Mutations at the interface of a minibinder against a DUF3574 domain-containing protein

The surface that the binder covers runs along one helix of the target, through the loop that follows it and onto neighbouring strands, mixing charged side chains with hydrophobic ones. The target is a DUF3574 domain-containing protein from Burkholderiales, and the sequence used may represent a single domain. The binder is a helical miniprotein of 75 residues. All structures and binding effects described here are predicted by computation, and none has been measured.

Target sequence: MQLMSNVRRRRNKMPRYLLAIFAFAAITQSGCAIHGQARCPSGEQASTNELTYFGTAKPGGVVSPEEWASYLAKSVTPRFPAGLSVWPAAGQWQSAQGSIVKEASFVLSLVYTPSEANEVAIRALVSEYKLQFQQEAVLRVKSHVCVSL

Starting binder sequence: FRPMSENGNLKYQEELFKREREQAKDPELAKKVFDLLAEGKEDEAREIHKKNPDKLLGISPTFIELYIEFLKRKA

Backbone model:
């Protein structure tokens, strides 16, 4: 995984929107559901933080701020209405010919309880981005986290 | 991260549509919806889609619109 650090955007303050919905009935906090999942202190919910990295280069140009906003509104928020965080990033890698390639990107962060429905939802929003903006790959990175509200 | 963004290839997009309908909870119903769209029977396809949200989980109204636009580019 490569982190992009060459970002010109300065408005990266979106974490509060992740807080909306993780209230649960008194479900016990046994860590038995999934091997390797981080154990959470009492009062914290074991969850997944998914970071999804979206490149903005496309045939004939780049994904505009308006296109990105529309994608979030139509493809992401309806599937994860509890909230999302997004920040701009810069991607960089070495081509097969040895040159440095750079691309502006967006990182989408979603925090959710693992489920088949949520995996289908993540896969679907990624596929819609690929189809709309003619992308071959979107990097998905999952972390096991403990969440409190 | 290193996205692959140079592909305007209709063949690659066709494979993405195929993969998503095959991964639907009811792949035969998903195929029926896509076949109706390809036949120009949009109203019938949309009614089936609207009535079967659980069987077609992962295939959103946005996904339907993207397929319709793809079909126009293939024509």
């Amino acid at each position: 995984m490569q982190l992009m650090s060459n970002v010109r955007r300065r408005r990266n303050k979106m974490p509060r929107y992740l807080l909306a919905i993780f209230a649960f009935a008194a479900i016990t906090q046994s860590g038995c559901a999934i091997h390797g999942q981080a154990r959470c202190p009492s009062g914290e919910q074991a969850s997944t933080n998914e970071l999804t990295y979206f490149g903005t280069a496309k045939p004939g140009g780049v994904v505009s701020p308006e296109e990105w906003a529309s994608y979030l509104a139509k493809s992401v928020t309806p599937r994860f209405p509890a909230g999302l965080s997004v920040w701009p990033a810069a991607g960089q890698w070495q081509s097969a010919q040895g040159s440095i390639v750079k691309e502006a990107s967006f990182v989408l962060s979603l925090v959710y309880t693992p489920s088949e429905a949520n995996e289908v939802a993540i896969r679907a929003l990624v596929s819609e981005y690929k189809l709309q903006f003619q992308q071959e790959a979107v990097l998905r990175v999952k972390s096991h986290v403990c969440v409190s509200l | 991260f290193r996205p692959m963004s140079e592909n305007g290839n209709l063949k690659y997009q066709e494979e993405l549509f195929k993969r998503e309908r095959e991964q639907a909870k009811d792949p035969e119903l998903a195929k029926k919806v896509f076949d109706l769209l390809a036949e120009g029977k949009e109203d019938e396809a949309r009614e089936i889609h609207k009535k079967n949200p659980d069987k077609l989980l992962g295939i959103s109204p946005t996904f339907i619109e993207l397929y319709i636009e793809f079909l126009k580019r293939k024509a």

In the starting model, the binder's N-terminal loop reaches the strands, while its first and fourth helices lie against the target helix bearing Arg123, Ser127, Glu128 and Leu131. Each candidate is made from the best design so far, the incumbent, and compared with it.

The first candidate, R2G, is level with the starting design by the score. Binder Arg2 rests against target Trp93, whereas glycine only grazes target Trp93, Glu103 and Gln135. The arginine contact therefore seems to contribute little, and the starting design remains the incumbent.

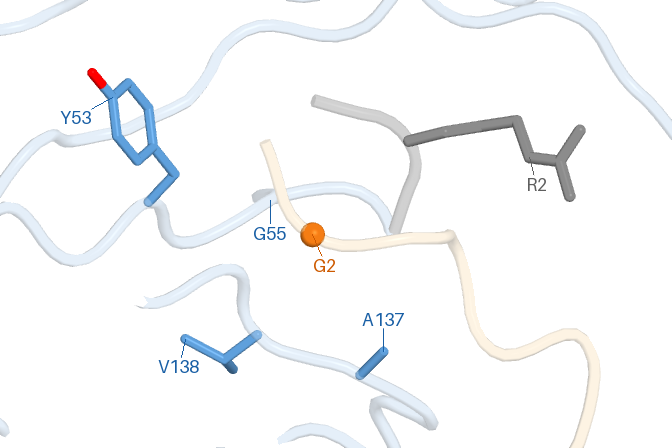
R2G near target Tyr53, Gly55, Ala137 and Val138, with the old binder laid onto the new pose, the old side chain in gray, the new in orange and target residues in blue. These views use one predicted model apiece and draw its polar contacts as dashes; the text counts only contacts that most of the models share.

T62V also ties with the incumbent and is not retained. In the binder's fourth helix, threonine and the similarly sized valine both lie against target Glu128, suggesting that the hydroxyl is dispensable. Elsewhere, binder Tyr12 gains a hydrogen bond to target Lys130 without evident benefit.

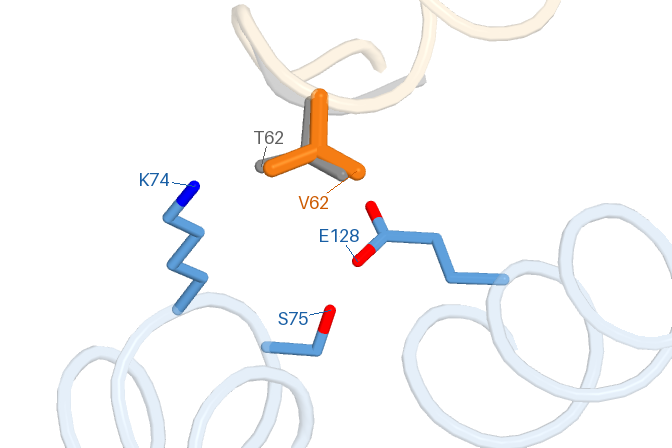
T62V beside target Lys74, Ser75 and Glu128.

With E6D+F63I, the score is again about the same, and neither mutation is kept. Binder residue 6 has no stable target contact in either form. Binder Phe63 meets target Glu128 and Leu131, but the smaller isoleucine reaches only Glu128. The pose shifts, bringing binder Leu66 onto target Leu131, while binder Gln23 leaves target Arg123 and binder Glu20 loses its packing against target Ser127. These changes may offset one another.

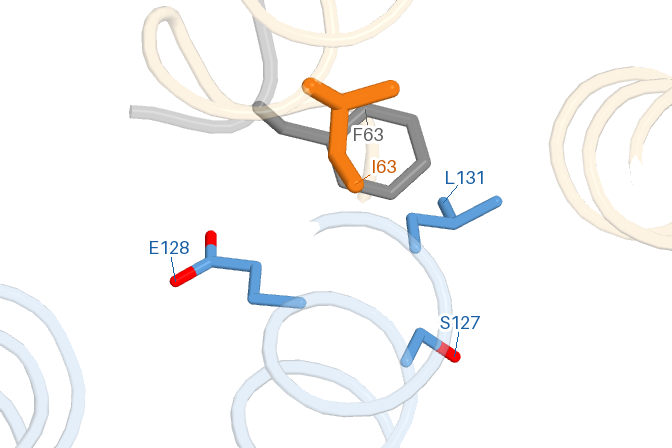
F63I with target Ser127, Glu128 and Leu131.

Y12R+L66K is far inferior by the score and is discarded. In the incumbent, binder Tyr12 lies against target Glu136 and hydrogen-bonds to its backbone, and binder Leu66 contacts target Glu128 and Gln132. The candidate cannot be placed reliably on the target, so its contacts are unknown. Trading two packing side chains for flexible cations may disrupt the fit despite the nearby glutamates, but neither mutation can be blamed individually.

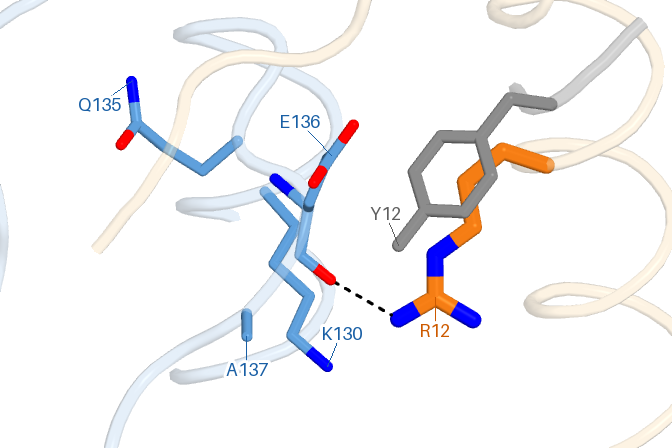
Y12R with target Lys130, Gln135, Glu136 and Ala137.

S5K+F63M is superior by the score and becomes the incumbent. Binder Ser5 brushes target Gln134 and Gln135, and the lysine replacing it finds no lasting partner. Binder Met63 keeps the phenylalanine's contacts with target Glu128 and Leu131, of which isoleucine kept only the former. Flexible methionine may fit the helix surface more closely, although the contacts do not explain the gain or show which mutation supplies it.

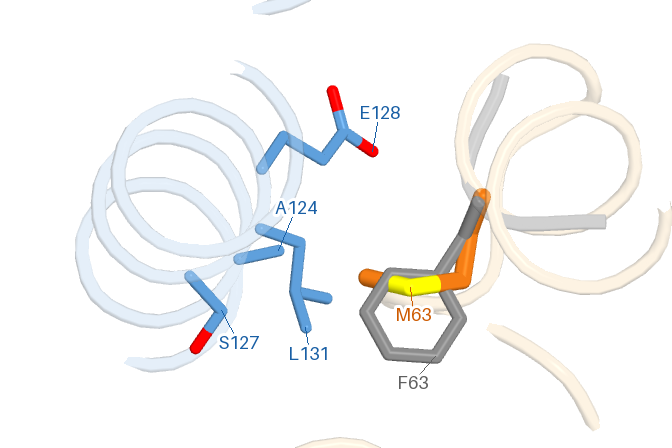
F63M beside target Ala124, Ser127, Glu128 and Leu131.

The single mutation L16I gives a superior score and is carried forward. In the binder's first helix, Leu16 contacts target Lys130 and Leu131, and isoleucine preserves both contacts while also reaching target Ser127. Because the two side chains are isomers, the advantage probably comes from shape, with a branch nearer the backbone covering this stretch of helix more fully.

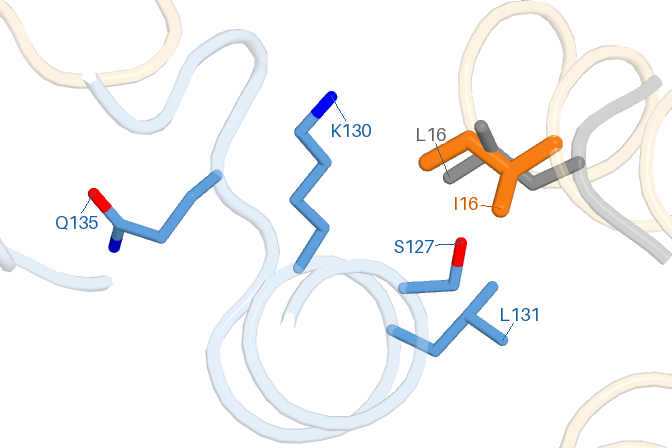
L16I with target Ser127, Lys130, Leu131 and Gln135.

Y12K+T62V is superior by the score, and both mutations enter the incumbent. Binder Lys12 lies against target Glu136 as tyrosine did, and its amino group adds a salt bridge to that residue. Binder Val62 retains the contact with target Glu128 and adds target Lys74. Since T62V alone was neutral in the starting design, the salt bridge is a plausible source of the gain, though it is not tested separately. The result also shows that a positive charge at binder position 12 can be accommodated.

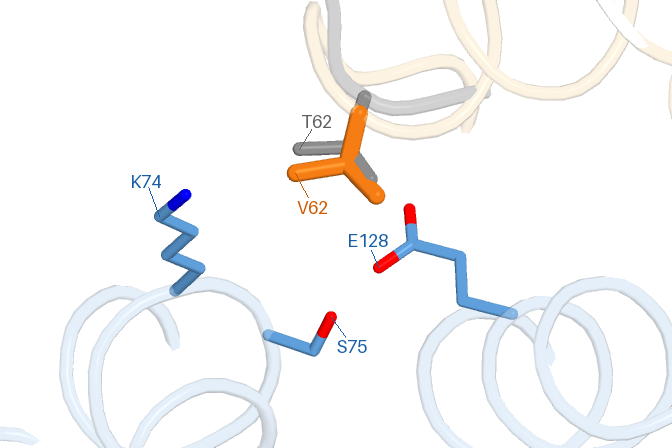
T62V alongside target Lys74, Ser75 and Glu128.

By the score, E6R+V62I is inferior, leaving the incumbent unchanged. Binder Glu6 has a marginal contact with target Pro59, and arginine forms no persistent one. Binder Ile62 meets target Lys74 and Glu128 just as valine does. The losses occur elsewhere: binder Phe1 leaves target Trp93, binder Met4 leaves target Gln135, and the salt bridge from binder Lys12 to target Glu136 breaks. Either mutation could be responsible.

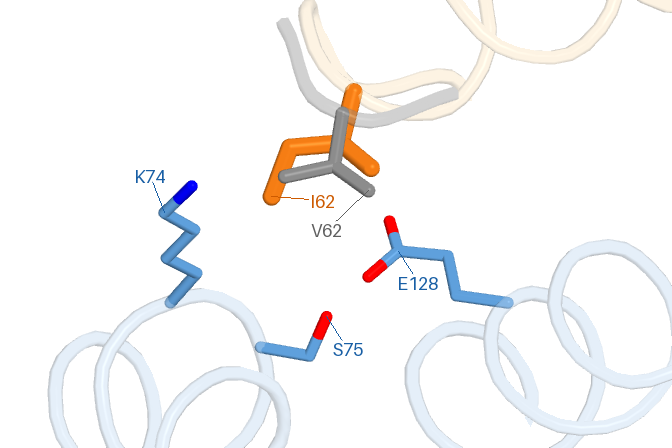
V62I beside target Lys74, Ser75 and Glu128.

E6Y+L57W is comparable to the incumbent by the score and is not adopted. Binder Tyr6 does not engage the target. Binder Leu57, in a loop, covers target Ala117 and Val120, and the larger tryptophan extends to target Glu116 as well. The pose moves, giving the backbone of binder Gly58 a hydrogen bond to target Arg79 but taking binder Phe1 off target Tyr53, Trp93 and Leu139. Gains at one end of the interface appear to be paid for at the other.

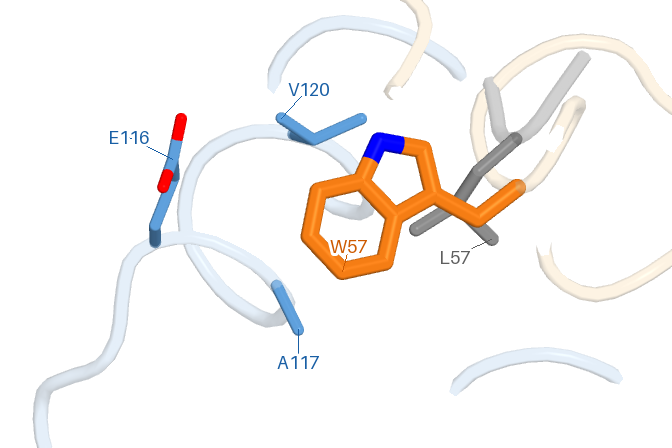
L57W with target Glu116, Ala117 and Val120.

The pair I16L+L57K is inferior by the score and is dropped. Restoring leucine at binder position 16 gives up the contact with target Ser127, while binder Lys57 fails to hold target Ala117 and Val120. Lysine is chemically a poor match for that nonpolar patch, but reversing the beneficial L16I could explain the decline by itself.

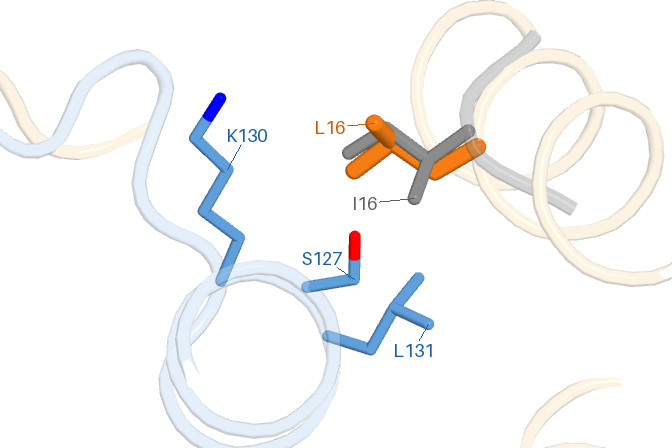
I16L beside target Ser127, Lys130 and Leu131.

For E6V+E20A, the score is far inferior, and the incumbent stands. Binder Glu20 forms a salt bridge with target Arg123 and both hydrogen-bonds to and rests against target Ser127. Alanine, short and uncharged, does none of this, and binder Leu57 also loses target Val120. Binder Val6 does gain a contact with target Glu136. Removal of the glutamate's polar interactions at position 20 is the likelier cause, although the mutations are not separated.

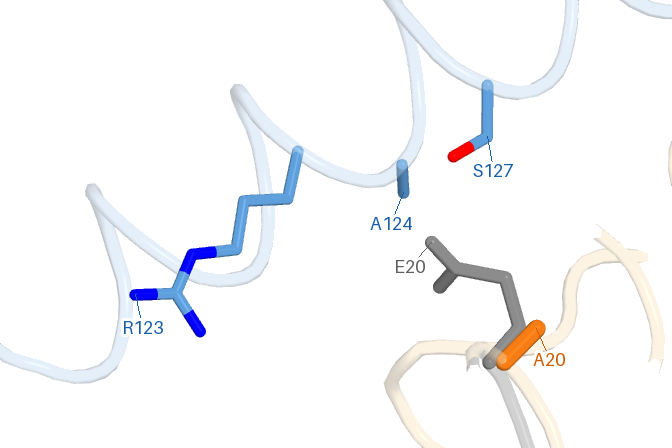
E20A with target Arg123, Ala124 and Ser127.

F1Y+V62S is inferior by the score and is not kept. Binder Tyr1 preserves the phenylalanine's packing with target Trp93 and Leu139 and gains hydrogen bonds from its backbone to target Trp93 and the backbone of target Ala137, but it loses target Tyr53. Binder Ser62 only skims target Lys74, Ser75 and Glu128, giving up valine's closer packing. The new hydrogen bonds apparently fail to compensate for lost packing at one or both positions.

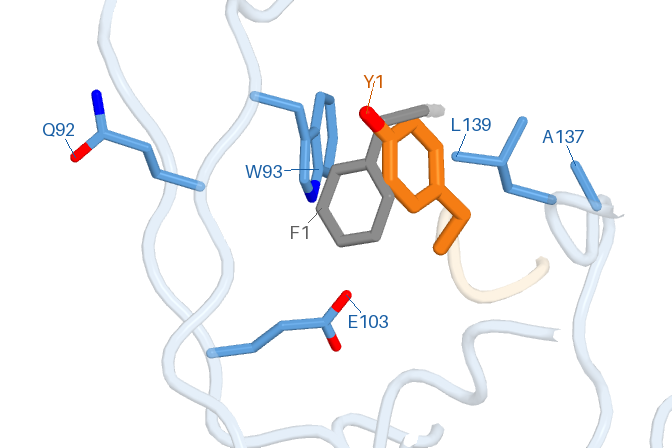
F1Y near target Gln92, Trp93, Glu103, Ala137 and Leu139, with the old binder laid onto the new pose.

V62I on its own is inferior by the score, so valine stays. Isoleucine contacts the same target residues, Lys74 and Glu128, and binder Phe1 again loses target Trp93, as in E6R+V62I. The extra carbon may alter how the binder sits, with consequences at its N-terminus. This mutation could thus account for the earlier pair's decline without any effect from E6R.

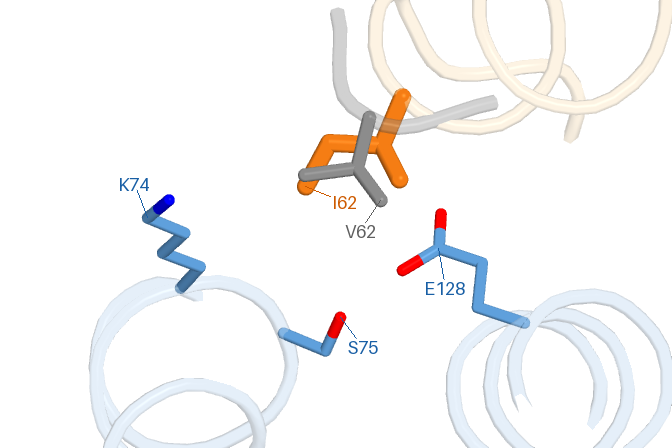
V62I with target Lys74, Ser75 and Glu128.

L66I yields an inferior score and is set aside. Both isomers contact target Glu128, Leu131 and Gln132, so the local contacts offer no explanation. Farther away, binder Asn7 gains hydrogen bonds to the backbones of target Ala57 and Glu136 and a contact with target Gln135, while binder Phe1 loses target Trp93. That loss may matter, as may isoleucine's lower preference for helices. The same exchange that helps at binder position 16 is unfavorable here.

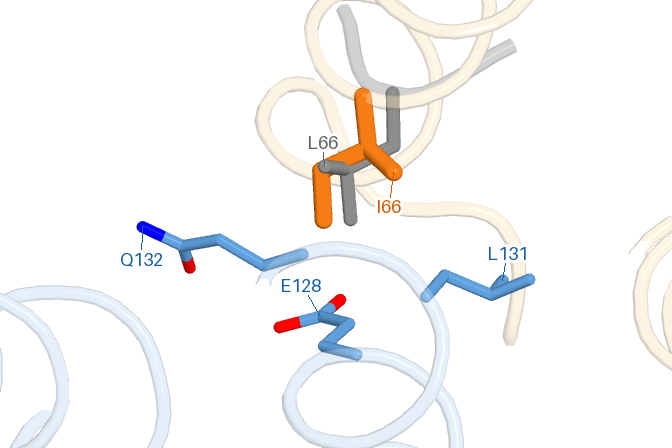
L66I beside target Glu128, Leu131 and Gln132.

The F17E candidate is far inferior by the score and is rejected. Binder Phe17 lies against target Leu131, a residue also contacted by binder Ile16 and Leu66. With glutamate in its place, no dependable bound arrangement is predicted. A charge introduced into this hydrophobic cluster probably disrupts the interface, the binder's own packing, or both.

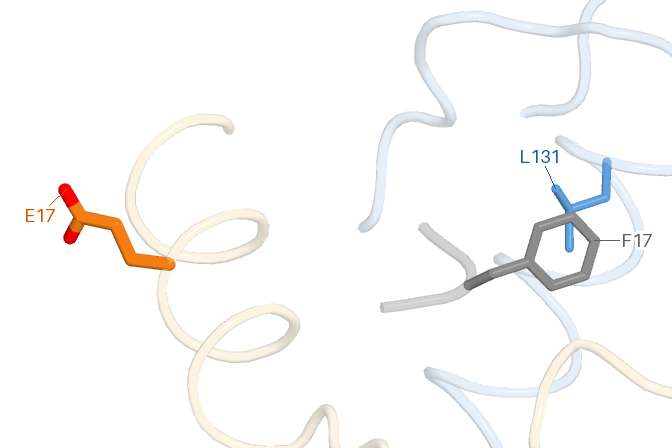
F17E near target Leu131, with the variant laid onto the earlier design's pose.

R2G+N9I is superior by the score and replaces the incumbent. Binder Arg2 only brushes target Ala137, whereas Gly2 forms a backbone-to-backbone hydrogen bond with target Glu136. Binder Asn9 has no consistent partner, but Ile9 settles against target Pro59 and Gln134. Binder Phe1 also exchanges target Leu139 for target Phe54, Gly55 and Glu103. Glycine may let the terminus approach more closely while isoleucine secures the adjacent surface. R2G alone was neutral in the starting design, so the gain may depend on N9I, on the pairing or on the intervening mutations.

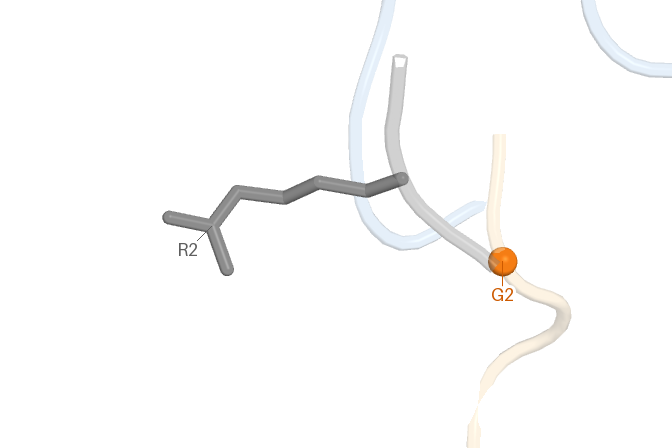
R2G with the old binder laid onto the new pose and no target residue close enough to be drawn.

This candidate is the best design overall, far superior to the start by the score and with a confidently predicted interface. It carries R2G+S5K+N9I+Y12K+L16I+T62V+F63M.

Final binder sequence: FGPMKENGILKKQEEIFKREREQAKDPELAKKVFDLLAEGKEDEAREIHKKNPDKLLGISPVMIELYIEFLKRKA

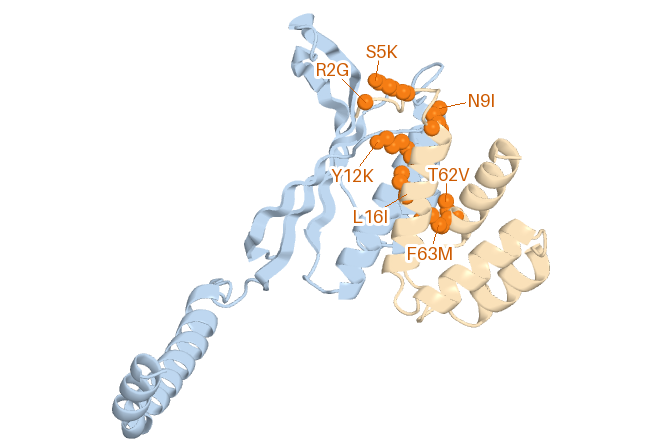
The final complex, with the target in pale blue, the binder in pale orange and side chains that differ from the start as orange spheres.

The predictions favor a hydrophobic cluster around target Leu131, formed by binder Ile16, Phe17 and Leu66, with binder Gln13 hydrogen-bonding to the target backbone there. Shape matters within it, since position 16 prefers isoleucine and position 66 leucine. Binder Met63 arrives with an improvement, but it is not among the final model's steady contacts. Binder position 62 suits a side chain the size of valine or threonine against target Glu128, and position 57 accepts leucine or tryptophan over target Ala117 and Val120.

Around this cluster, the favored designs pair opposite charges, with binder Glu20 facing target Arg123 and binder Lys12 facing target Glu136. Toward the N-terminus, the best model places binder Phe1 against target Tyr53 and Trp93, bonds the backbones of binder Gly2 and Met4 to the target loop, and sets nonpolar binder Ile9 against target Pro59. No candidate altering binder position 6 improves the score. The predictions argue most directly against a negative charge at binder position 17 and isoleucine at 62 or 66. On the less certain evidence of paired mutations, they also discourage removing binder Glu20, placing lysine at 57 or 66, shrinking residue 62 to serine, and adding contacts elsewhere at the cost of dislodging binder Phe1.